# An antibody Fv against a DUF2783 protein

The target was a DUF2783 domain-containing protein from a Rhodospirillaceae bacterium. Its site was largely helical, with nonpolar side chains lying among charged ones.

Target sequence: MPTNRDIFTNANELIKEHGEDASIYAAMMADELLDQGDMDGVAVWKRILKAVDELLSEDRPEGTKVH

Starting heavy-chain and light-chain variable domains: VH: QVQLLQGGAGLLKPSETLSLTCAVYGGSVSDYYWSWIRQPPGKGLEWIGEISKSRRTKYNPSLESRISISVDTSKNQVFLRVRFVTAADTAVYFCSGRGYEPEPLRLVDIWGQGTMVTVSS VL: DIVMTQSPLSLPVTPGEPASISCRSSQSYDEIDGYSRLVWYLQKPGQAPHLLIYLAKTRASGVPGRFSGSGSGTDFTLKISRVEVEDVGVYYCMQSAQGPGTFGQGTKLEIK

Predicted complex (target, then binder):
Amino acid sequence: MPTNRDIFTNANELIKEHGEDASIYAAMMADELLDQGDMDGVAVWKRILKAVDELLSEDRPEGTKVH
Amino acid sequence: QVQLLQGGAGLLKPSETLSLTCAVYGGSVSDYYWSWIRQPPGKGLEWIGEISKSRRTKYNPSLESRISISVDTSKNQVFLRVRFVTAADTAVYFCSGRGYEPEPLRLVDIWGQGTMVTVSS
Amino acid sequence: DIVMTQSPLSLPVTPGEPASISCRSSQSYDEIDGYSRLVWYLQKPGQAPHLLIYLAKTRASGVPGRFSGSGSGTDFTLKISRVEVEDVGVYYCMQSAQGPGTFGQGTKLEIK
């Protein structure tokens, strides 16, 4: 099971690659793994999604969007 | 752009089987999760069920014994069946597709126009 | 099943004024699946619903910036910073994170 440090490292890498869209990417991965029945993968990607959401909230004013 | 066209019988007698179709244009039925939602006249939305890309189904527990959702890839269509209908099944029925599209990465959420279904009392 | 409770159920608003709609879930997303997969829909008169917000706070394509979503756990909010006449309709929150999908009762936004 990945550590919280591993989860935040992956979340930061996603934000680096996808910016504000990192949360969408993580949600997509969780949805795909759920459809495959990979519950361990779902759990990991839910943690990544939560970490992405926390990191993006800390770094911007409410309502600001990249687009 | 993906578009949905709904079809099927709109007037039923009690105990009959409701059969609705949702034809998918401009995309593949295999790329989306499909849901059916209904709305009795003047009331709110009620989720009926969904079918995943891998054909896993999930149904509203209050309707589960009477509901069937399926996909036919050769026809590029989604189907809803509701067995043993009563007047309580009178509603507008919607099909809805959701999936992720790249560049830009986004959730796509597409709804059919709705089909009014009336079950005579 | 998760019950979604909206308030208010009726929301008369003067154009140009803000609006706020609350959605409360019967179970915390943090305890159920660890992230907020809450969705907001608008159903304009005579139309099918269309997506406004997903993942609790992400605006769908084409949705004006005056719409914003927030919240986590059991409490979620949709805000319209300045209501326009085209915003009339019924707003629904919806969840599908655990168990069967469920909608809130709807909030009818009207111009007074």

All structures and binding outcomes here were computed, not measured. Numbering runs sequentially along each chain, without an antibody scheme. Each mutant was made from, and compared with, the best design so far, called the incumbent.

## The contacts around target Ile24

The first mutant changed light-chain tyrosine 35 to isoleucine, tyrosine 54 to tryptophan and leucine 55 to glutamate. It was predicted to be a worse binder than the incumbent. Tyr35 had rested on target Lys46 and Leu49, Tyr54 on target Ile24, and Leu55 on target Ile24 and Ala27. The mutant could not be placed reliably, so its contacts were unknown. A carboxylate would plausibly suit that nonpolar patch poorly.

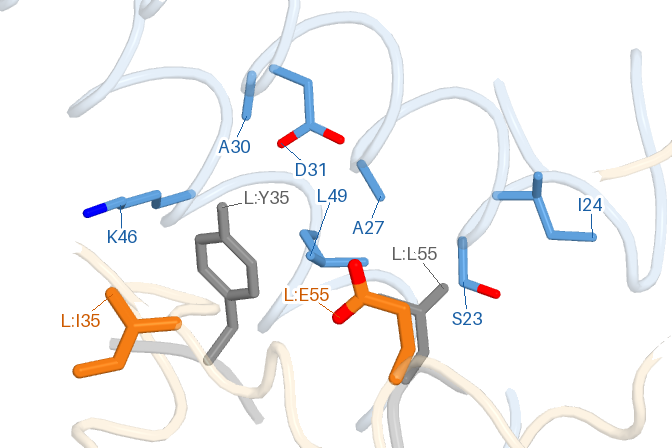
Light-chain tyrosine 35 to isoleucine and leucine 55 to glutamate, laid onto the earlier pose near target Ile24, Ala27, Lys46 and Leu49, with old side chains gray, new ones orange and target residues blue. These views use one predicted model apiece and draw its polar contacts as dashes; some don't hold up in repeat predictions, and the text doesn't count them.

With heavy-chain tyrosine 100 changed to alanine, the Fv performed far worse than the incumbent in the prediction. This CDR-H3 tyrosine had packed against target Ile24 and Met28 while hydrogen bonding to target Asp31. No dependable pose emerged for the mutant. Alanine has neither ring nor hydroxyl, and this isolated change suggested that Tyr100 was an anchor.

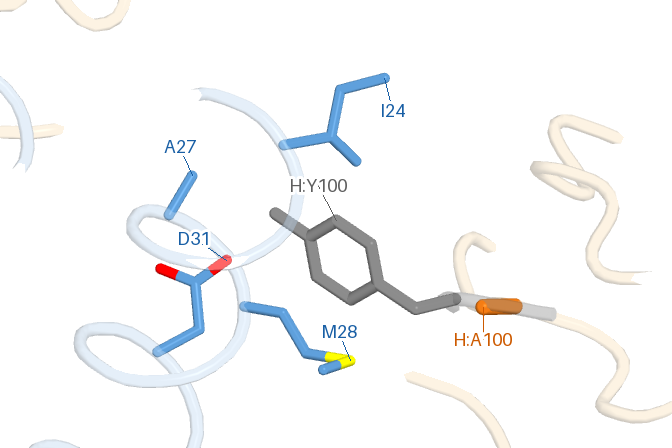
Heavy-chain tyrosine 100 to alanine, laid onto the earlier pose beside target Ile24, Met28 and Asp31.

When the binder carried heavy-chain tyrosine 100 to proline and arginine 106 to leucine, plus light-chain arginine 59 to tryptophan, its predicted affinity fell steeply. Heavy-chain Arg106 had only grazed target Ile24, and light-chain Arg59 had made no lasting contact. The pose was again uncertain. Losing the tyrosine could have been enough, given the alanine result.

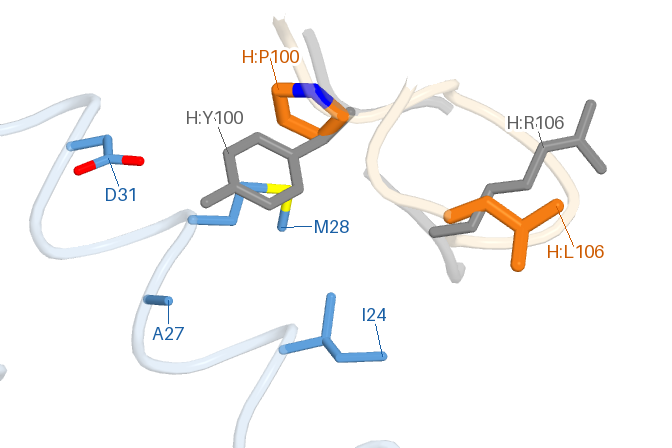
Heavy-chain tyrosine 100 to proline and arginine 106 to leucine, laid onto the earlier pose near target Ile24, Met28 and Asp31.

## CDR-L3

Changing light-chain proline 100 to leucine gave a better predicted binder, which became the incumbent. Neither residue made steady contact with the target, so the contacts did not explain the gain. Releasing proline's backbone constraint may have let the loop settle differently.

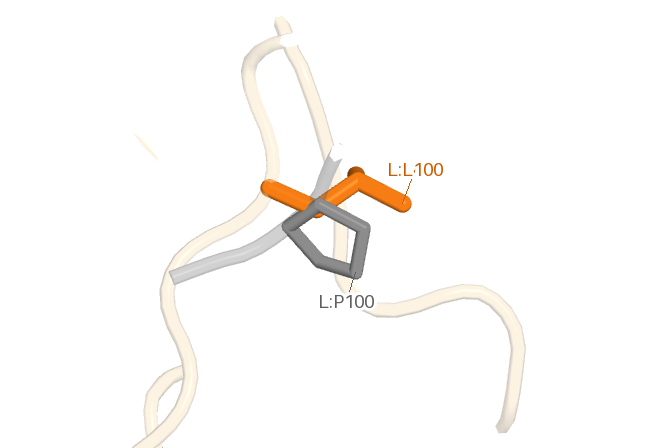
Light-chain proline 100 to leucine, with no target residue close enough to draw.

## The contacts around target Asp35

The form with heavy-chain serine 54 to asparagine and light-chain aspartate 33 to serine was computed to perform far worse than the incumbent. Heavy-chain Ser54 had hydrogen bonded to target Asp35 through both backbone and side chain, whereas asparagine merely brushed target Gln36. Light-chain residue 33 traded a faint contact with target Lys46 for packing on Leu49.

The pose moved, costing heavy-chain Ser52 and Tyr33 their hydrogen bonds to the target and bringing heavy-chain Glu50 near the like charge of target Asp35. Asparagine may have been too large for the tight network around that aspartate.

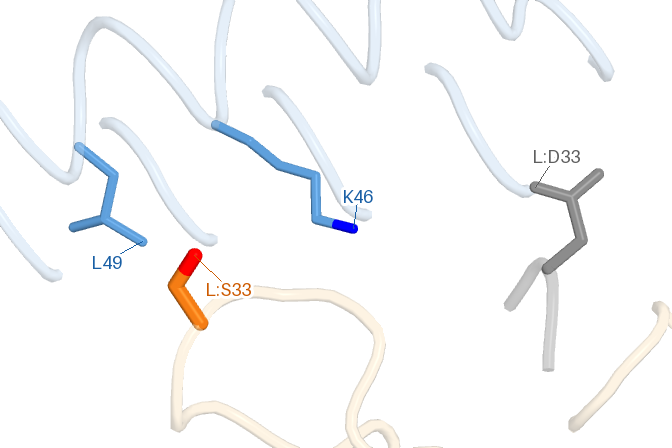
Light-chain aspartate 33 to serine near target Lys46 and Leu49, with the old binder laid onto the new pose.

Heavy-chain tyrosine 33 to serine, serine 52 to histidine and leucine 105 to proline together lowered the expected affinity sharply. Tyr33 had packed on target Asp35 and hydrogen bonded to the backbone of target Asp31. Ser52 had hydrogen bonded to target Asp35, and Leu105 had covered target Ile24, Tyr25 and Met28. With polar and nonpolar contacts altered at once and no trustworthy pose, the loss could not be apportioned.

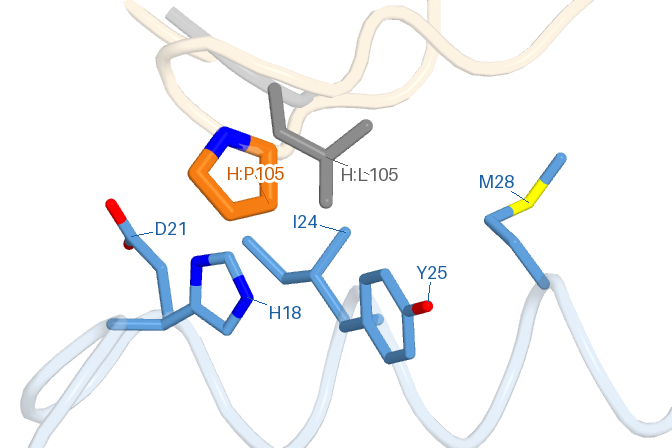
Heavy-chain leucine 105 to proline beside target Ile24, Tyr25 and Met28.

## CDR-L1, CDR-L2 and their neighbors

The mutant with light-chain isoleucine 32 to glutamine and threonine 58 to phenylalanine was modelled as a worse binder than the incumbent. The backbone of Ile32 had hydrogen bonded to target Lys46, which glutamine scarcely reached. Phe58 packed on target Ser23 and Ile24, where threonine had only skimmed Ile24, and light-chain Lys57 gained a salt bridge to target Asp53. The added contacts apparently did not make up for what was lost.

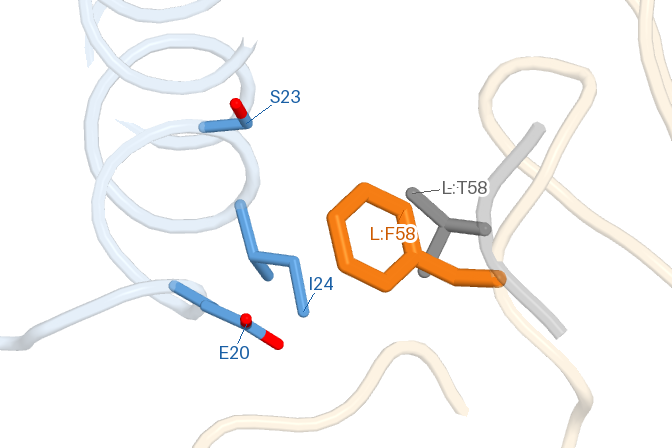
Light-chain threonine 58 to phenylalanine near target Glu20, Ser23 and Ile24.

With light-chain serine 36 to tyrosine and serine 96 to glycine, the Fv was predicted to outperform the incumbent, and both changes were kept. Neither serine had engaged the target steadily, nor did the glycine. Tyr36, however, packed against target Ala27, Ala30, Lys46 and Leu49 and hydrogen bonded to the side chain and backbone of target Asp31.

Salt bridges also formed from light-chain Glu31, Asp33 and Lys57 to target Lys50, Lys46 and Asp53, respectively. A ring filling unused space, with its hydroxyl satisfied, was the likeliest explanation, although the glycine was never tested separately.

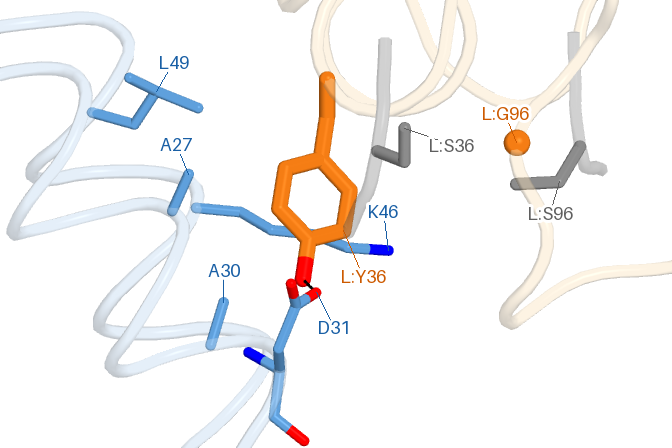
Light-chain serine 36 to tyrosine and serine 96 to glycine, shown with target Ala27, Ala30, Asp31, Lys46 and Leu49.

Once the binder carried light-chain glutamate 31 to arginine and lysine 57 to glycine, its computed affinity dropped. The respective salt bridges to target Lys50 and Asp53 disappeared, and the pose shifted. Arg31 found no stable partner, and Gly57 lay only lightly against target Val66. Reversing the charge opposite a lysine was a plausible cost.

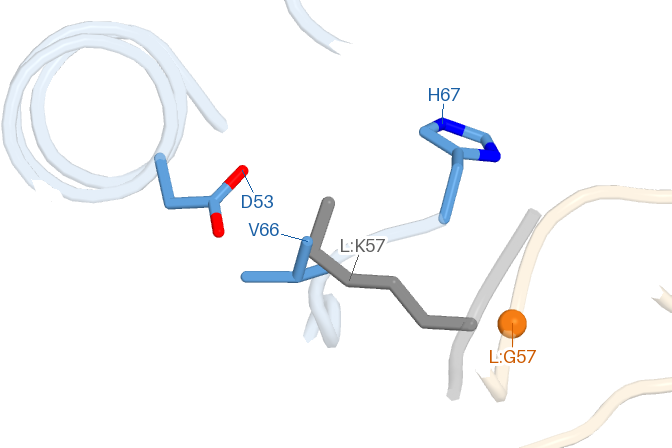
Light-chain lysine 57 to glycine near target Asp53, Val66 and His67.

Light-chain tyrosine 35 to aspartate, tyrosine 54 to leucine and leucine 55 to phenylalanine made a far worse predicted binder than the incumbent. The tyrosines had packed on target Leu49 and Ile24, respectively, and neither replacement kept a steady contact. Phe55 retained target Ala27 but exchanged Ile24 for Leu49. Light-chain Thr58 also left target Ile24, and the salt bridge from light-chain Lys57 broke. Uncovering Ile24 probably contributed.

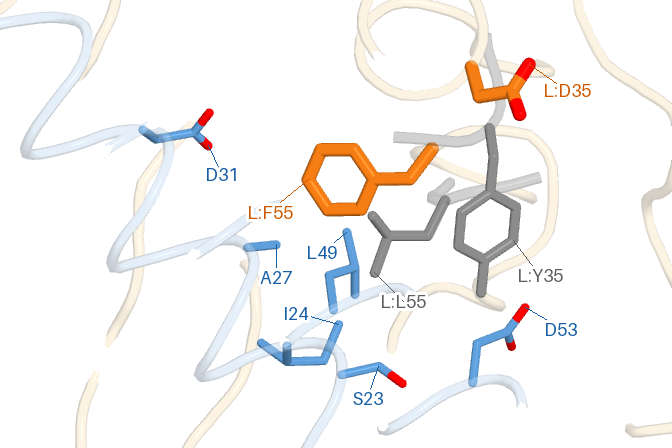
Light-chain leucine 55 to phenylalanine and tyrosine 35 to aspartate near target Ile24, Ala27, Leu49 and Asp53.

## The charged residues of the site

The form with heavy-chain proline 102 to arginine and light-chain isoleucine 32 to valine performed better in the model and replaced the incumbent. Proline had made no lasting contact, while arginine formed a salt bridge with target Glu32. Valine packed on target Lys46 and Lys50, as isoleucine had. The new charge pair may have helped, but the two changes were not separated.

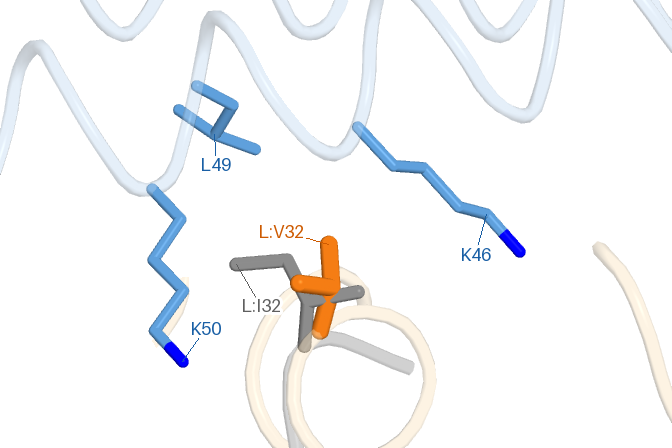
Light-chain isoleucine 32 to valine beside target Lys46, Leu49 and Lys50.

With heavy-chain serine 52 to threonine, and light-chain arginine 37 to lysine and lysine 57 to serine, the predicted affinity rose, and all three changes were carried forward. Heavy-chain Thr52 preserved the hydrogen bond to target Asp35, and light-chain Lys37 preserved the salt bridge to target Asp31.

Light-chain Lys57 had by then only marginal contact with target Asp53 and Ser57, and its replacement just grazed target Val66 and His67. Light-chain Tyr35 gained packing on target His67. No single cause stood out, but the lysine at light-chain position 57 appeared dispensable.

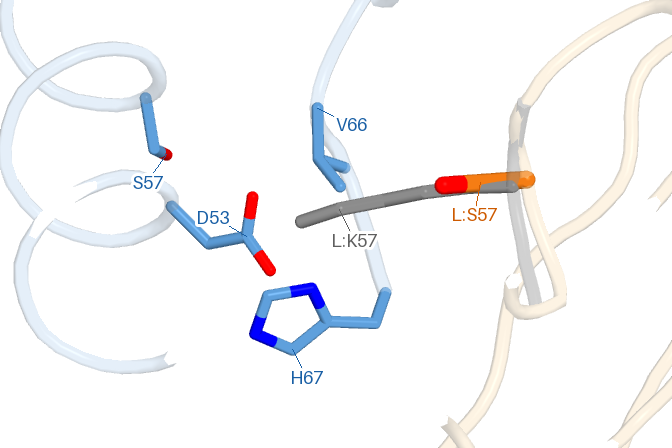
Light-chain lysine 57 to serine near target Asp53, Ser57, Val66 and His67.

## The CDR-L1 tyrosines

The mutant with light-chain tyrosine 35 to histidine and tyrosine 36 to aspartate was expected to bind far more weakly than the incumbent. Tyr35 had packed on target Leu49, Asp53 and His67 and hydrogen bonded to Asp53, whereas histidine made only glancing contact with target Lys46 and Leu49. Asp36 kept none of its predecessor's contacts.

The pose changed, and light-chain Glu31 and Val32 lost their hold on the target lysines. Aspartate could not fill a ring's space and may have been repelled by target Asp31.

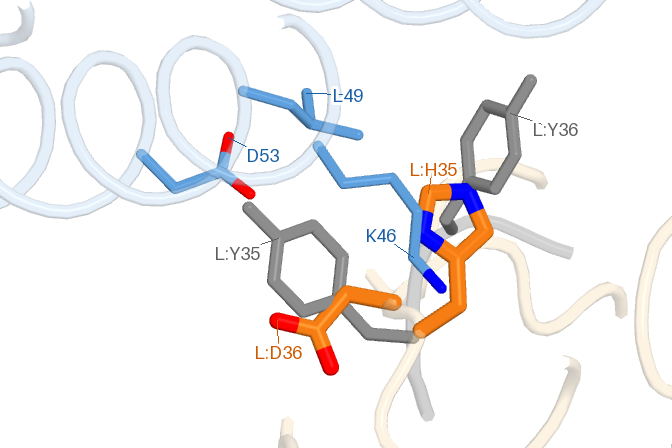
Light-chain tyrosine 35 to histidine and tyrosine 36 to aspartate near target Lys46, Leu49 and Asp53, with the old binder laid onto the new pose.

## CDR-H2 and CDR-H3

With heavy-chain threonine 52 to lysine and leucine 105 to isoleucine, modelled performance fell far below the incumbent's. Lys52 leaned on target Asp35 without threonine's hydrogen bond. Ile105 kept target Ile24 and Tyr25 but lost Asp21 and Met28. Both CDR-L1 tyrosines lost some packing, and new contacts, including a salt bridge from heavy-chain Arg106 to target Asp21, did not compensate. Fit seemed to matter more than offering target Asp35 an opposite charge.

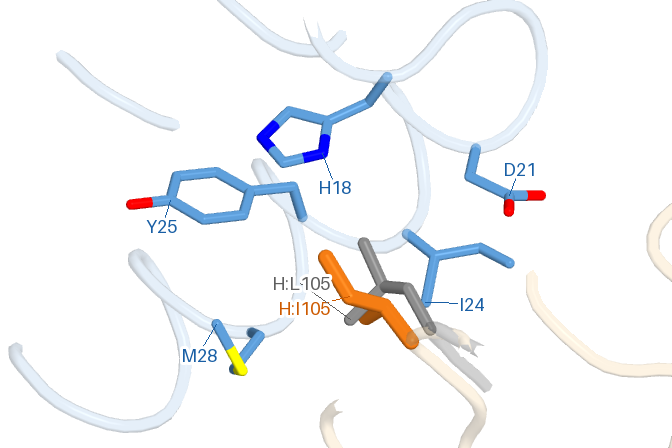
Heavy-chain leucine 105 to isoleucine near target Asp21, Ile24, Tyr25 and Met28.

When the binder carried heavy-chain arginine 56 to threonine and leucine 105 to valine, plus light-chain tyrosine 54 to isoleucine, its expected affinity fell greatly. Heavy-chain Arg56 had formed a salt bridge with target Asp35 and hydrogen bonded to its backbone, and threonine did neither. Heavy-chain Val105 kept leucine's partners and added target His18, while light-chain Ile54 still packed on target Ile24. Light-chain Tyr35 lost target Asp53 and His67. The missing arginine was the clearest suspect, though unproven.

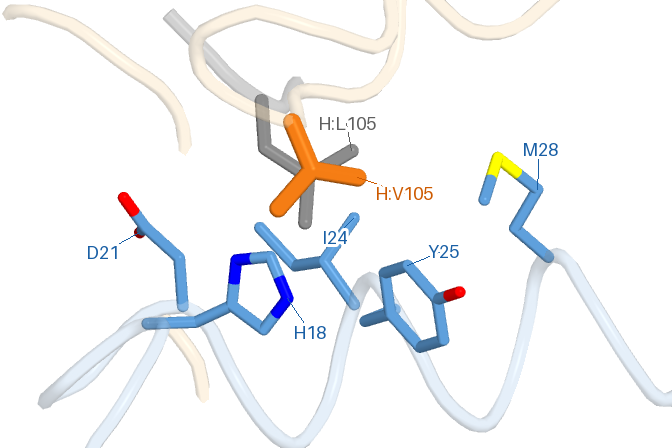
Heavy-chain leucine 105 to valine near target His18, Asp21, Ile24, Tyr25 and Met28.

## The whole interface

The best design was the incumbent formed when heavy-chain Thr52 and light-chain Lys37 and Ser57 came in. It also carried heavy-chain Arg102 and light-chain Val32, Tyr36, Gly96 and Leu100. It was predicted to bind far better than the start, with a confidently modelled interface. In this model, heavy-chain Arg102 packed on target Met28 rather than pairing with Glu32.

Final sequences: VH: QVQLLQGGAGLLKPSETLSLTCAVYGGSVSDYYWSWIRQPPGKGLEWIGEITKSRRTKYNPSLESRISISVDTSKNQVFLRVRFVTAADTAVYFCSGRGYEREPLRLVDIWGQGTMVTVSS VL: DIVMTQSPLSLPVTPGEPASISCRSSQSYDEVDGYYKLVWYLQKPGQAPHLLIYLASTRASGVPGRFSGSGSGTDFTLKISRVEVEDVGVYYCMQGAQGLGTFGQGTKLEIK

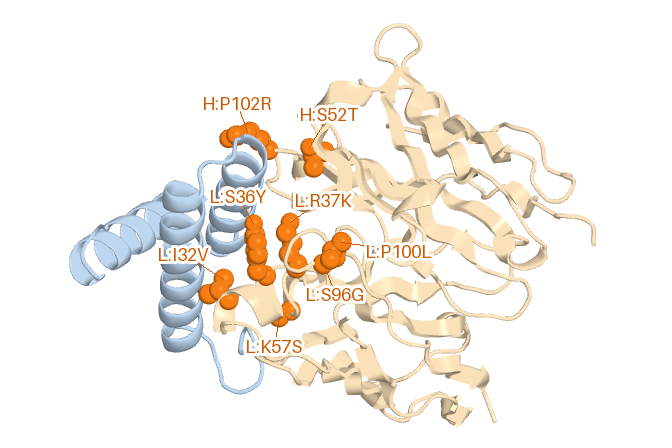
The final complex, with the target pale blue, the binder pale orange and side chains that differ from the start as orange spheres.

## What this target wants

The predictions favored tyrosines that packed and hydrogen bonded at once: heavy-chain Tyr100, the best isolated case, and Tyr33, with light-chain Tyr35 and Tyr36. They favored nonpolar cover for target Ile24, Ala27 and Met28, shared among heavy-chain Leu105 and light-chain Tyr54 and Leu55.

Around target Asp35, the preferred designs had small hydroxyl side chains at heavy-chain 52 and 54 and arginine at 56. They matched charges elsewhere, with heavy-chain Lys53 facing target Glu32, light-chain Lys37 facing target Asp31, and light-chain Glu31 and Asp33 facing target Lys50 and Lys46.

The predictions disfavored removing the interface tyrosines, crowding target Asp35, placing acids against the nonpolar patches and reversing a paired charge. Most of those lessons came from combined changes, so they remained inferences about any one position.